The target was a bacterial flavin reductase domain FMN-binding protein.

Target sequence: MKTEWQQALGKMVYGIYVLTTGNGTAINGMVASWVSQVSHDPPLIMAAVHPNRYCHALIRQSGAFVLHVIAKDRKDFLSRFKGPNPTAKFSGLEWRKGKTGCPVLPDCIAYLECAVKESLQPGNHTLFIGEVVAGRLTADADALDTGDYDGVYTGKA

Starting minibinder sequence: SKLIEMLLNKFAKMLEAKASKKELEKQIDEIIKNAKPEDLIEVVAQIIIILGGYLDGNDNLEPNDDVDYLVDKLKARLKKLSKESGNDKYKFYF

Modelled complex:
């Protein structure tokens, strides 16, 4: 049974992004929702990533990640990142190496290339704080968010 | 080796089929049992990568306590193996 504050947390709405990263020899991608801009000058983005995700290890090694804003009508794209094989996630995609060396995907309405400036772990996720060093709008469409999933997302530990 | 690759592929398919924690632990044991001692660090790391890759699609939307438990156990084993061998290739996991 959920506590009252867990029920309240379930009312928060988050964007849904695809995060990619790589260390020069390996690349990977994940679905991320705990993402926010946290500074205008310098332009900083926070992405919270659990240490047991493979992307966590790769971000620590590379110091970089790319966030992709996904179109509201492309939530099917997220299923690509549910499998255990990192290489298979990129099969058939015409991705390119970005300014940071991390993959930039064509299947997005915007992307933001981030260089990690610091990180901290106040709870069970690492908060990677990355400076936006490149990015572009690639389409004009509405962004996918957690409200596009049926029912209330409640967030669990 | 070809046997280890086959067993790792089976493990990945078991994850996609949502095998139980008990079934996954049995397959992990089978993989480790068949690995040469000099290959254990790489093999354990590959299992961690497979589990972590599976989790990447289910950040805070679909938590998986069983898989997180397995990753934590394997990271502890990897740390021990790395310390015993002096091989720190995967020290970023621990």
């Amino acid at each position: 049974m959920k506590t009252e504050w867990q029920q309240a947390l379930g009312k928060m709405v988050y964007g849904i992004y695809v995060l990619t990263t790589g260390n020069g020899t390996a690349i990977n991608g994940m679905v991320a929702s705990w993402v926010s801009q946290v500074s205008h000058d310098p332009p900083l983005i926070m992405a919270a990533v659990h240490p047991n995700r493979y992307c966590h290890a790769l971000i620590r090694q590379s110091g970089a990640f790319v966030l992709h804003v996904i179109a509201k009508d492309r939530k099917d794209f997220l299923s690509r990142f549910k499998g255990p094989n990192p290489t298979a996630k990129f099969s058939g995609l015409e991705w390119r190496k970005g300014k940071t060396g991390c993959p930039v995907l064509p299947d997005c309405i915007a992307y933001l290339e981030c260089a990690v400036k610091e990180s901290l772990q106040p709870g069970n996720h690492t908060l990677f704080i990355g400076e936006v060093v490149a990015g572009r709008l690639t389409a004009d469409a509405d962004a996918l968010d957690t409200g596009d999933y049926d029912g209330v997302y409640t967030g669990k530990a | 080796s070809k046997l280890i690759e086959m067993l790792l592929n089976k493990f990945a398919k078991m994850l996609e089929a949502k095998a139980s924690k008990k079934e996954l632990e049995k397959q992990i044991d089978e993989i480790i049992k068949n690995a040469k001692p000099e290959d254990l660090i790489e093999v354990v790391a590959q299992i961690i990568i497979i589990l972590g890759g599976y989790l990447d699609g289910n950040d805070n939307l679909e938590p998986n306590d069983d898989v997180d438990y397995l990753v934590d156990k394997l990271k502890a084993r990897l740390k021990k193996l790395s310390k015993e061998s002096g091989n720190d290739k995967y020290k970023f996991y621990f």

All structures and binding outcomes here were predicted by computation, and none came from an assay.

Trial 1 made the mutations L15I, G52F and L55E in the starting binder, which served as the reference. L15 grazed target P84, G52 lay lightly against target N52, R53 and Y54, and L55 packed on target N52 and R53, with a backbone hydrogen bond to R53. Predicted affinity fell sharply, and the variant was dropped. It had no reliable bound pose. Phenylalanine may have been too large for the glycine's place, or glutamate a poor substitute for leucine's packing.

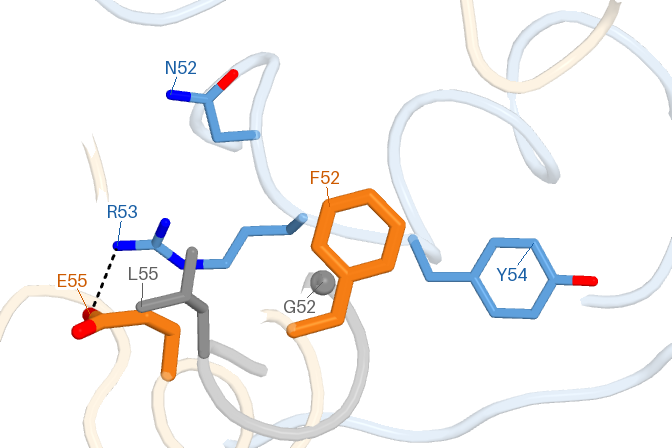
Binder L55E and G52F near target N52, R53 and Y54, with old side chains in gray, new ones in orange and target residues in blue. These views use one predicted model apiece and draw its polar contacts as dashes; the description keeps to bonds found in a majority of the models.

Trial 2 combined I49Y, G53Q and L61F. I49 packed on target Y54, the backbone of G53 hydrogen-bonded to target K89, and L61 rested on target Y153. The predicted effect was strongly negative, so the reference stayed. The complex could not be modelled with confidence. All three mutations added bulk, making crowding a plausible cause.

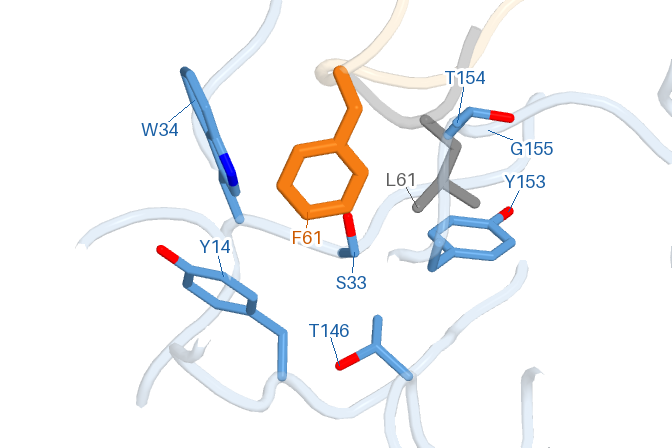
Binder L61F with target S33, W34, Y153 and nearby residues.

Trial 3 tested N60Q and E62S in a binder loop. N60 hydrogen-bonded to target S33 and packed on target W34, while E62 formed a salt bridge with target K82. The variant underperformed in silico and was set aside. Neither new residue held a steady contact, and target R53 lost its packing with binder L55 and its salt bridge with binder D68. Gains elsewhere, including binder P63 against target K156, apparently did not compensate.

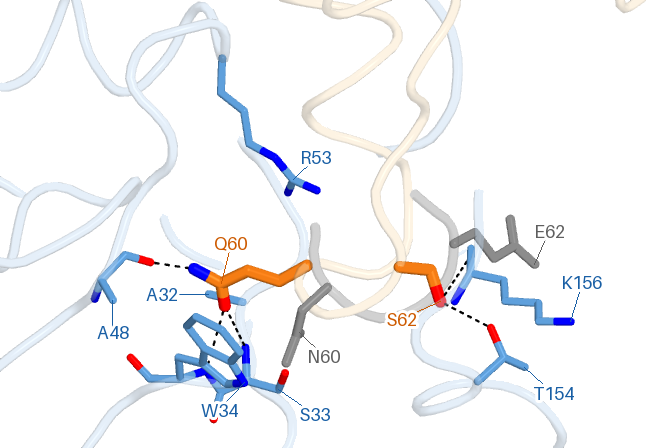
Binder N60Q and E62S with target S33, W34, R53 and K156 among the surrounding residues.

Trial 4 introduced G53S, N58D and D68Y. G53 had its backbone bond to target K89, N58 brushed target R53, and D68 hydrogen-bonded to target N52 and paired with the charge of R53. Predicted affinity rose substantially, and this variant became the reference. S53 kept the backbone bond, added hydrogen bonds to target K89 and the G83 backbone, and packed on target P84 and P86. Y68 traded the salt bridge for packing on target H50 and N52 and a backbone bond to N52, while D58 remained peripheral. A small hydroxyl and a broad aromatic ring probably suited their respective sites, though their contributions were not separated.

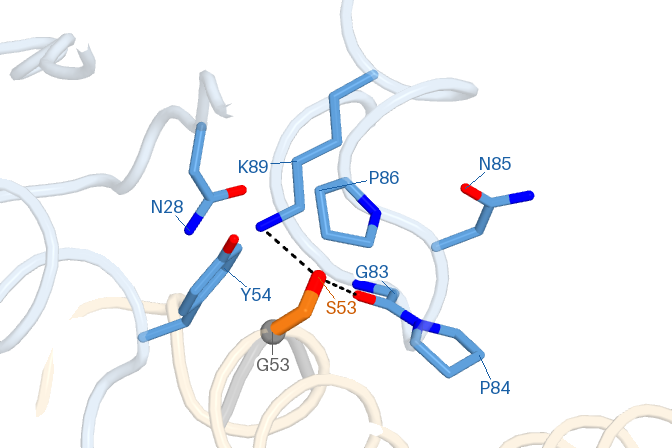
Binder G53S beside target G83, P84, P86 and K89.

Trial 5 paired the reversion S53G with F92M. S53 was bonded to target G83 and K89 and packed on the neighboring prolines. F92 packed on target R60 and Q61, with a backbone bond to R60. The variant underperformed badly in silico and was discarded. G53 made only glancing contact, and M92 moved onto target A57. Losing the serine's hydrogen bonds likely mattered, although F92M may have contributed.

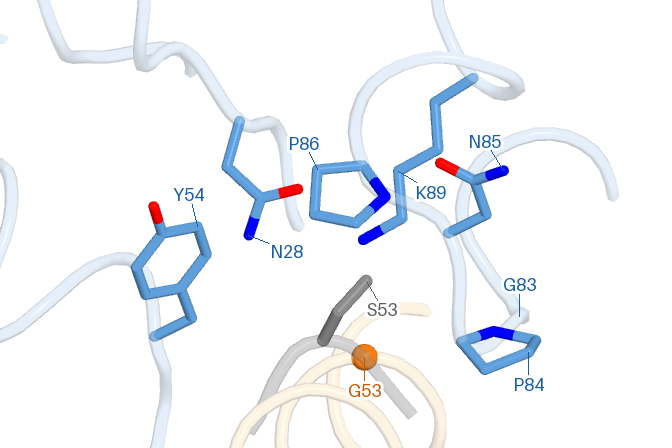
Binder S53G beside target G83, P84, P86 and K89.

In trial 6 the mutations were A12G, L15I and N60T. A12 packed on target P84, L15 grazed it, and N60 by now only brushed target Y153. The predicted effect was negative, and none was kept. G12 scarcely reached target P84, while I15 and T60 had no lasting contact. Glycine may have both removed a useful methyl group and loosened the binder's first helix.

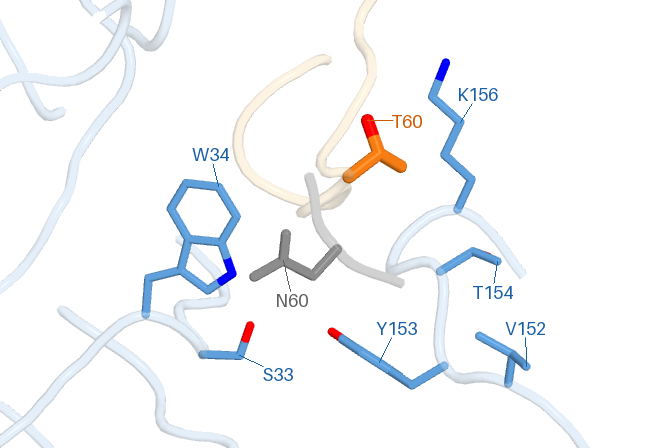
Binder N60T near target S33, W34 and Y153.

Trial 7 made D56R and Y68L. D56 had a salt bridge with target K89, hydrogen bonds to target N28 and the V31 backbone, and packing on target M30 and R53. Y68 lay against target H50 and N52. Predicted affinity fell steeply, leaving the reference in place. No dependable pose emerged. Arginine would bring a long, positive side chain to a site flanked by lysine and arginine, a likely conflict, and the tyrosine ring was lost as well.

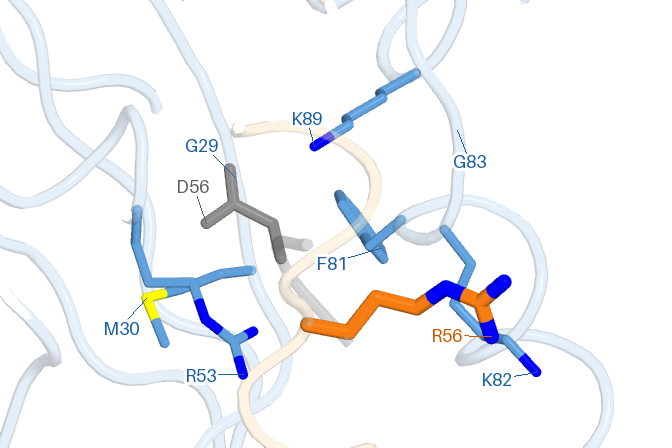
Binder D56R laid onto the reference pose, near target M30, R53, K82 and K89.

Trial 8 combined N60G and F92A. N60 was in faint contact with target Y153, and F92 sat against target R60 and Q61. This variant outperformed the reference in silico and replaced it. A92 retained the backbone bond to target R60 and the packing on Q61, suggesting that the ring was dispensable. G60 only skimmed target T154 and K156, but binder D58 gained a backbone bond to target R53 and binder D59 packed on target Y153. Glycine may have let the loop settle more favorably, though neither mutation was tested alone.

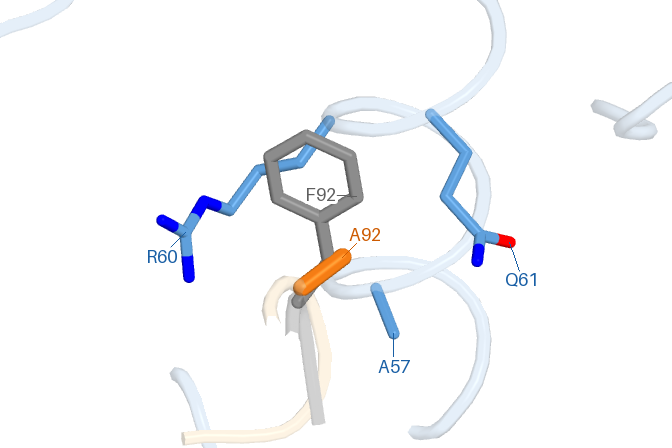
Binder F92A with target A57, R60 and Q61.

Trial 9 tested G52Q, S53M and K91Q. G52 shared a backbone hydrogen bond with target Y54, S53 engaged target G83, P84, P86 and K89, and K91 grazed target R60. There was a large negative predicted effect, and the mutations were dropped. Q52 kept the backbone bond and added packing, and Q91 stayed marginal. M53 packed on target Y54 and P86 but had none of serine's hydrogen bonds, while binder A12, I49 and D56 lost packing. The longer side chains probably disturbed a close fit.

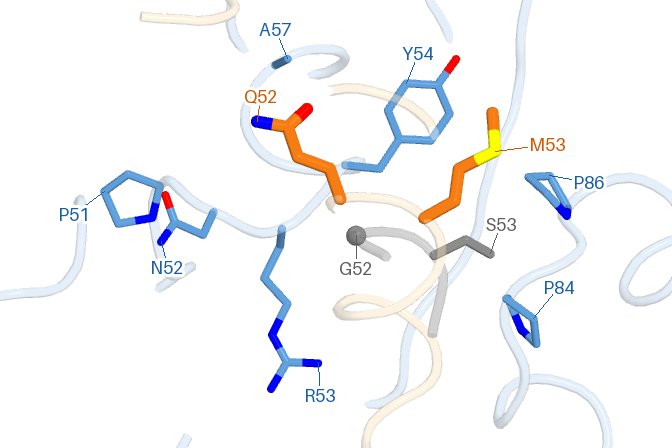
Binder S53M and G52Q with target N52, Y54, P84 and P86.

Trial 10 brought together I49L, G60P and V71T. I49 packed on target Y54 and P86, G60 skimmed target T154 and K156, and V71 packed on target N52. Predicted affinity fell a long way, so the reference was retained. L49 and T71 kept the same partners and P60 remained at the fringe, so the contacts did not explain the loss. Proline might have restricted the loop's backbone.

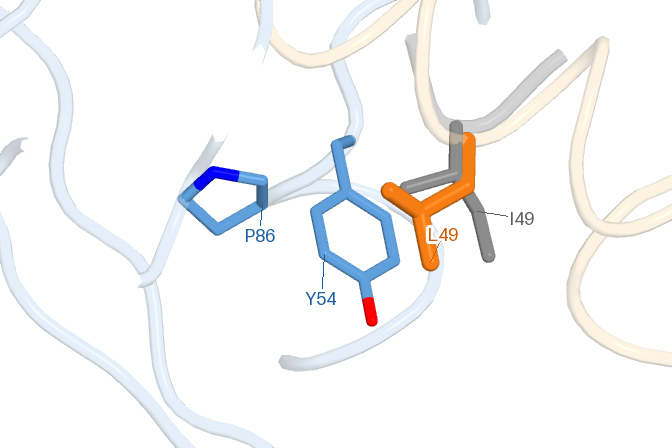
Binder I49L against target Y54 and P86.

Trial 11 made D59N and K89R in the binder. D59 formed a salt bridge with target K82 and packed on target Y153, while binder K89 just reached target Q61. Predicted affinity was essentially unchanged, and the reference stayed. N59 kept the packing without the salt bridge, R89 remained peripheral, and binder Y54 gained a backbone bond to target G83. The charge at position 59 therefore seemed nonessential.

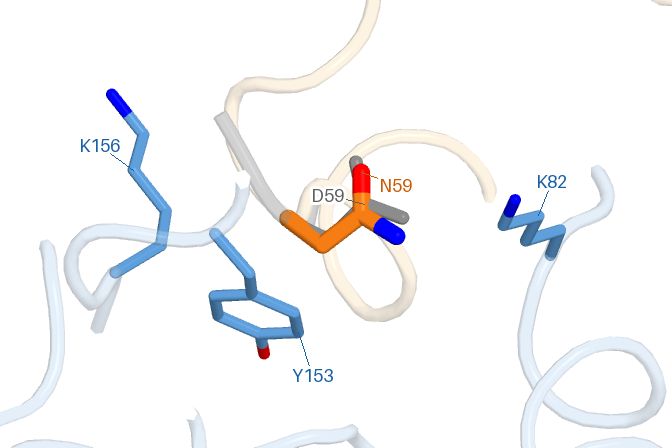
Binder D59N with target K82, Y153 and K156.

Trial 12 paired D59N with Y68Q. D59 contacted target K82 and Y153, and Y68 packed on target H50 and N52. The variant underperformed in silico and was not adopted. N59 shifted to target Y149, and Q68 hydrogen-bonded to target N52 without the ring's packing. Because D59N had been tolerated in trial 11, losing the tyrosine was the likelier cause.

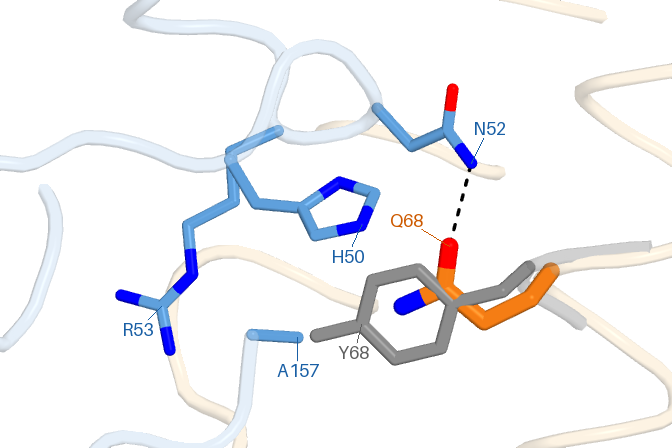
Binder Y68Q with target H50, N52 and R53.

Trial 13 introduced I50E, K75Q and F94Y. I50 and F94 lightly touched target P84 and R60, respectively, and K75 hydrogen-bonded to target N52 and the P51 backbone. The predicted effect was severely negative, and the variant was discarded. Its placement on the target was uncertain. A charge at hydrophobic position 50 may have disrupted the binder's own packing, or glutamine may have failed to replace lysine's bonds.

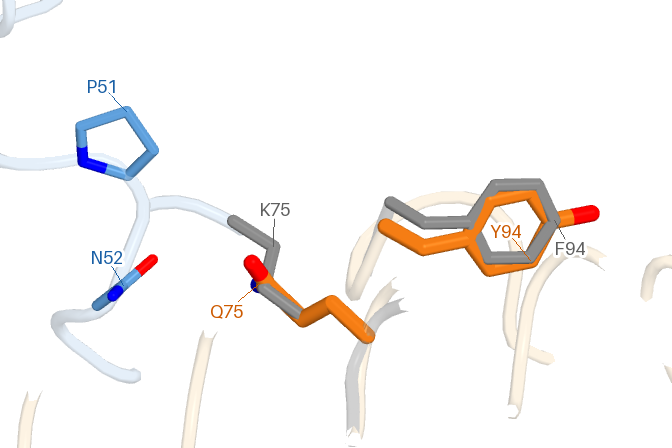
Binder K75Q and F94Y laid onto the reference pose, with target P51 and N52.

Trial 14 combined A12I, S53W and D56M. A12 packed on target P84, S53 bonded to the target's G83, P84 and K89, and D56 bonded to target N28, V31, R53, Y54, C55 and K89. In silico the variant underperformed by a wide margin, and the reference stood. No credible pose was found. Large, mostly nonpolar side chains probably could neither fit these sites nor satisfy their polar groups.

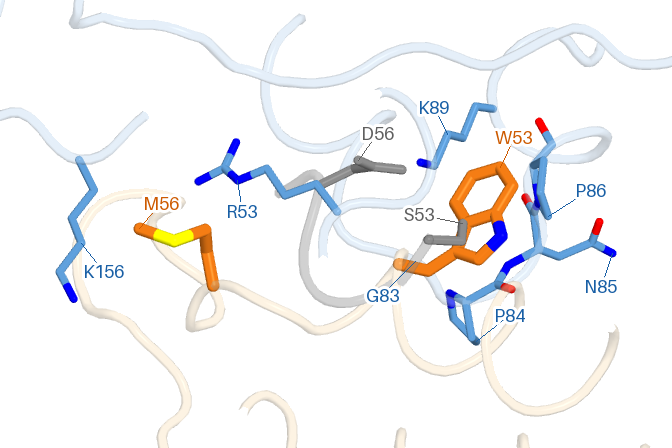
Binder S53W and D56M laid onto the reference pose, near target R53, G83, P84, P86 and K89.

Trial 15 tested S53F, D59F and Y93M. S53 nestled against target P84, P86 and K89, D59 contacted target K82 and Y153, and Y93 packed on target Y54 and A57. Predicted affinity fell heavily, and nothing was carried forward. The variant lacked a trustworthy pose. As with glutamine, methionine and tryptophan, excess bulk at position 53 was a likely problem, though each came with other mutations.

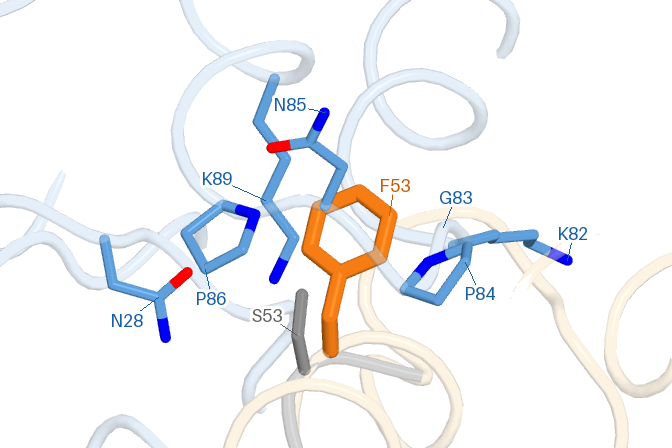
Binder S53F laid onto the reference pose, near target G83, P84, P86 and K89.

Trial 16 made I41V, Y68D and K75R. I41 had no steady target contact, Y68 packed on target H50 and N52, and K75 bonded to target P51 and N52. The predicted effect was negative, and the reference was kept. V41 likewise made no steady contact. D68 and R75 each hydrogen-bonded to target N52, but the ring's packing and the bond to the P51 backbone were gone, which probably contributed to the decline.

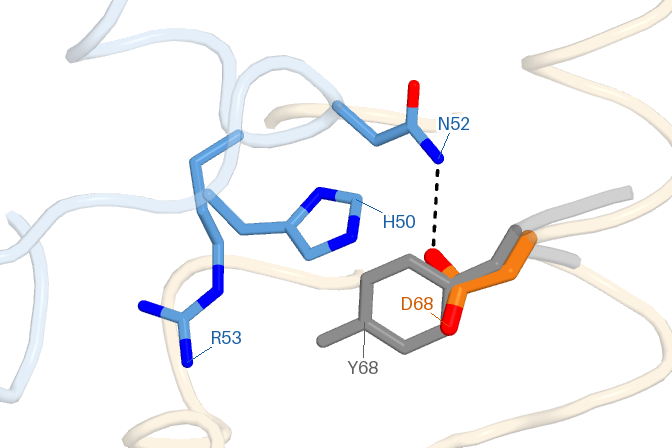
Binder Y68D with target H50, N52 and R53.

The best design came from trial 8 and carried G53S, N58D, N60G, D68Y and F92A. It far outperformed the start in silico, and its interface was modelled with confidence.

Final sequence: SKLIEMLLNKFAKMLEAKASKKELEKQIDEIIKNAKPEDLIEVVAQIIIILGSYLDGDDGLEPNDDVYYLVDKLKARLKKLSKESGNDKYKAYF

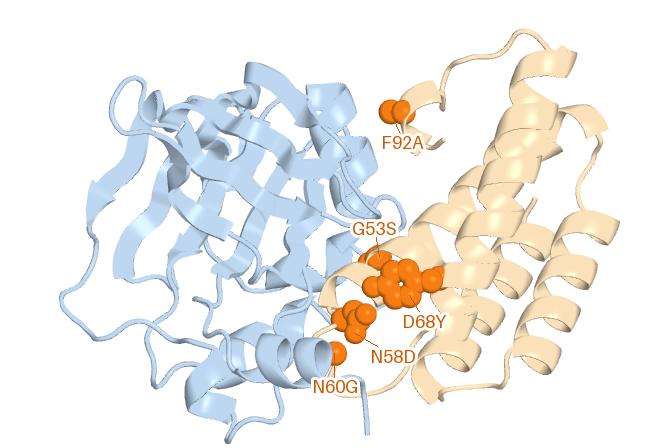
The final complex, with the target in pale blue, the binder in pale orange and side chains that differ from the start as orange spheres.

The predictions favored a closely fitted end to the binder's third helix. This meant glycine at 52, a small hydrogen-bonding serine at 53 beside target G83, P84, P86 and K89, and aspartate at 56 to pair with target K89 and bond to N28 and nearby backbone. Binder I49 and L55 supplied hydrophobic packing on target Y54 and N52, and binder A12, E16 and Y54 covered target P84. Around target H50, P51 and N52, the preferred arrangement was an aromatic tyrosine at 68, supported by binder V71, D72 and K75. Glycine at 60 and alanine at 92 did well together, with binder Y93 resting on target Y54 and A57.

The models disfavored variants with bulk at 52 or 53, a positive or nonpolar residue at 56, a charge at 50, proline at 60 or no ring at 68. Since mutations always came in groups, these single-position preferences remain inferences.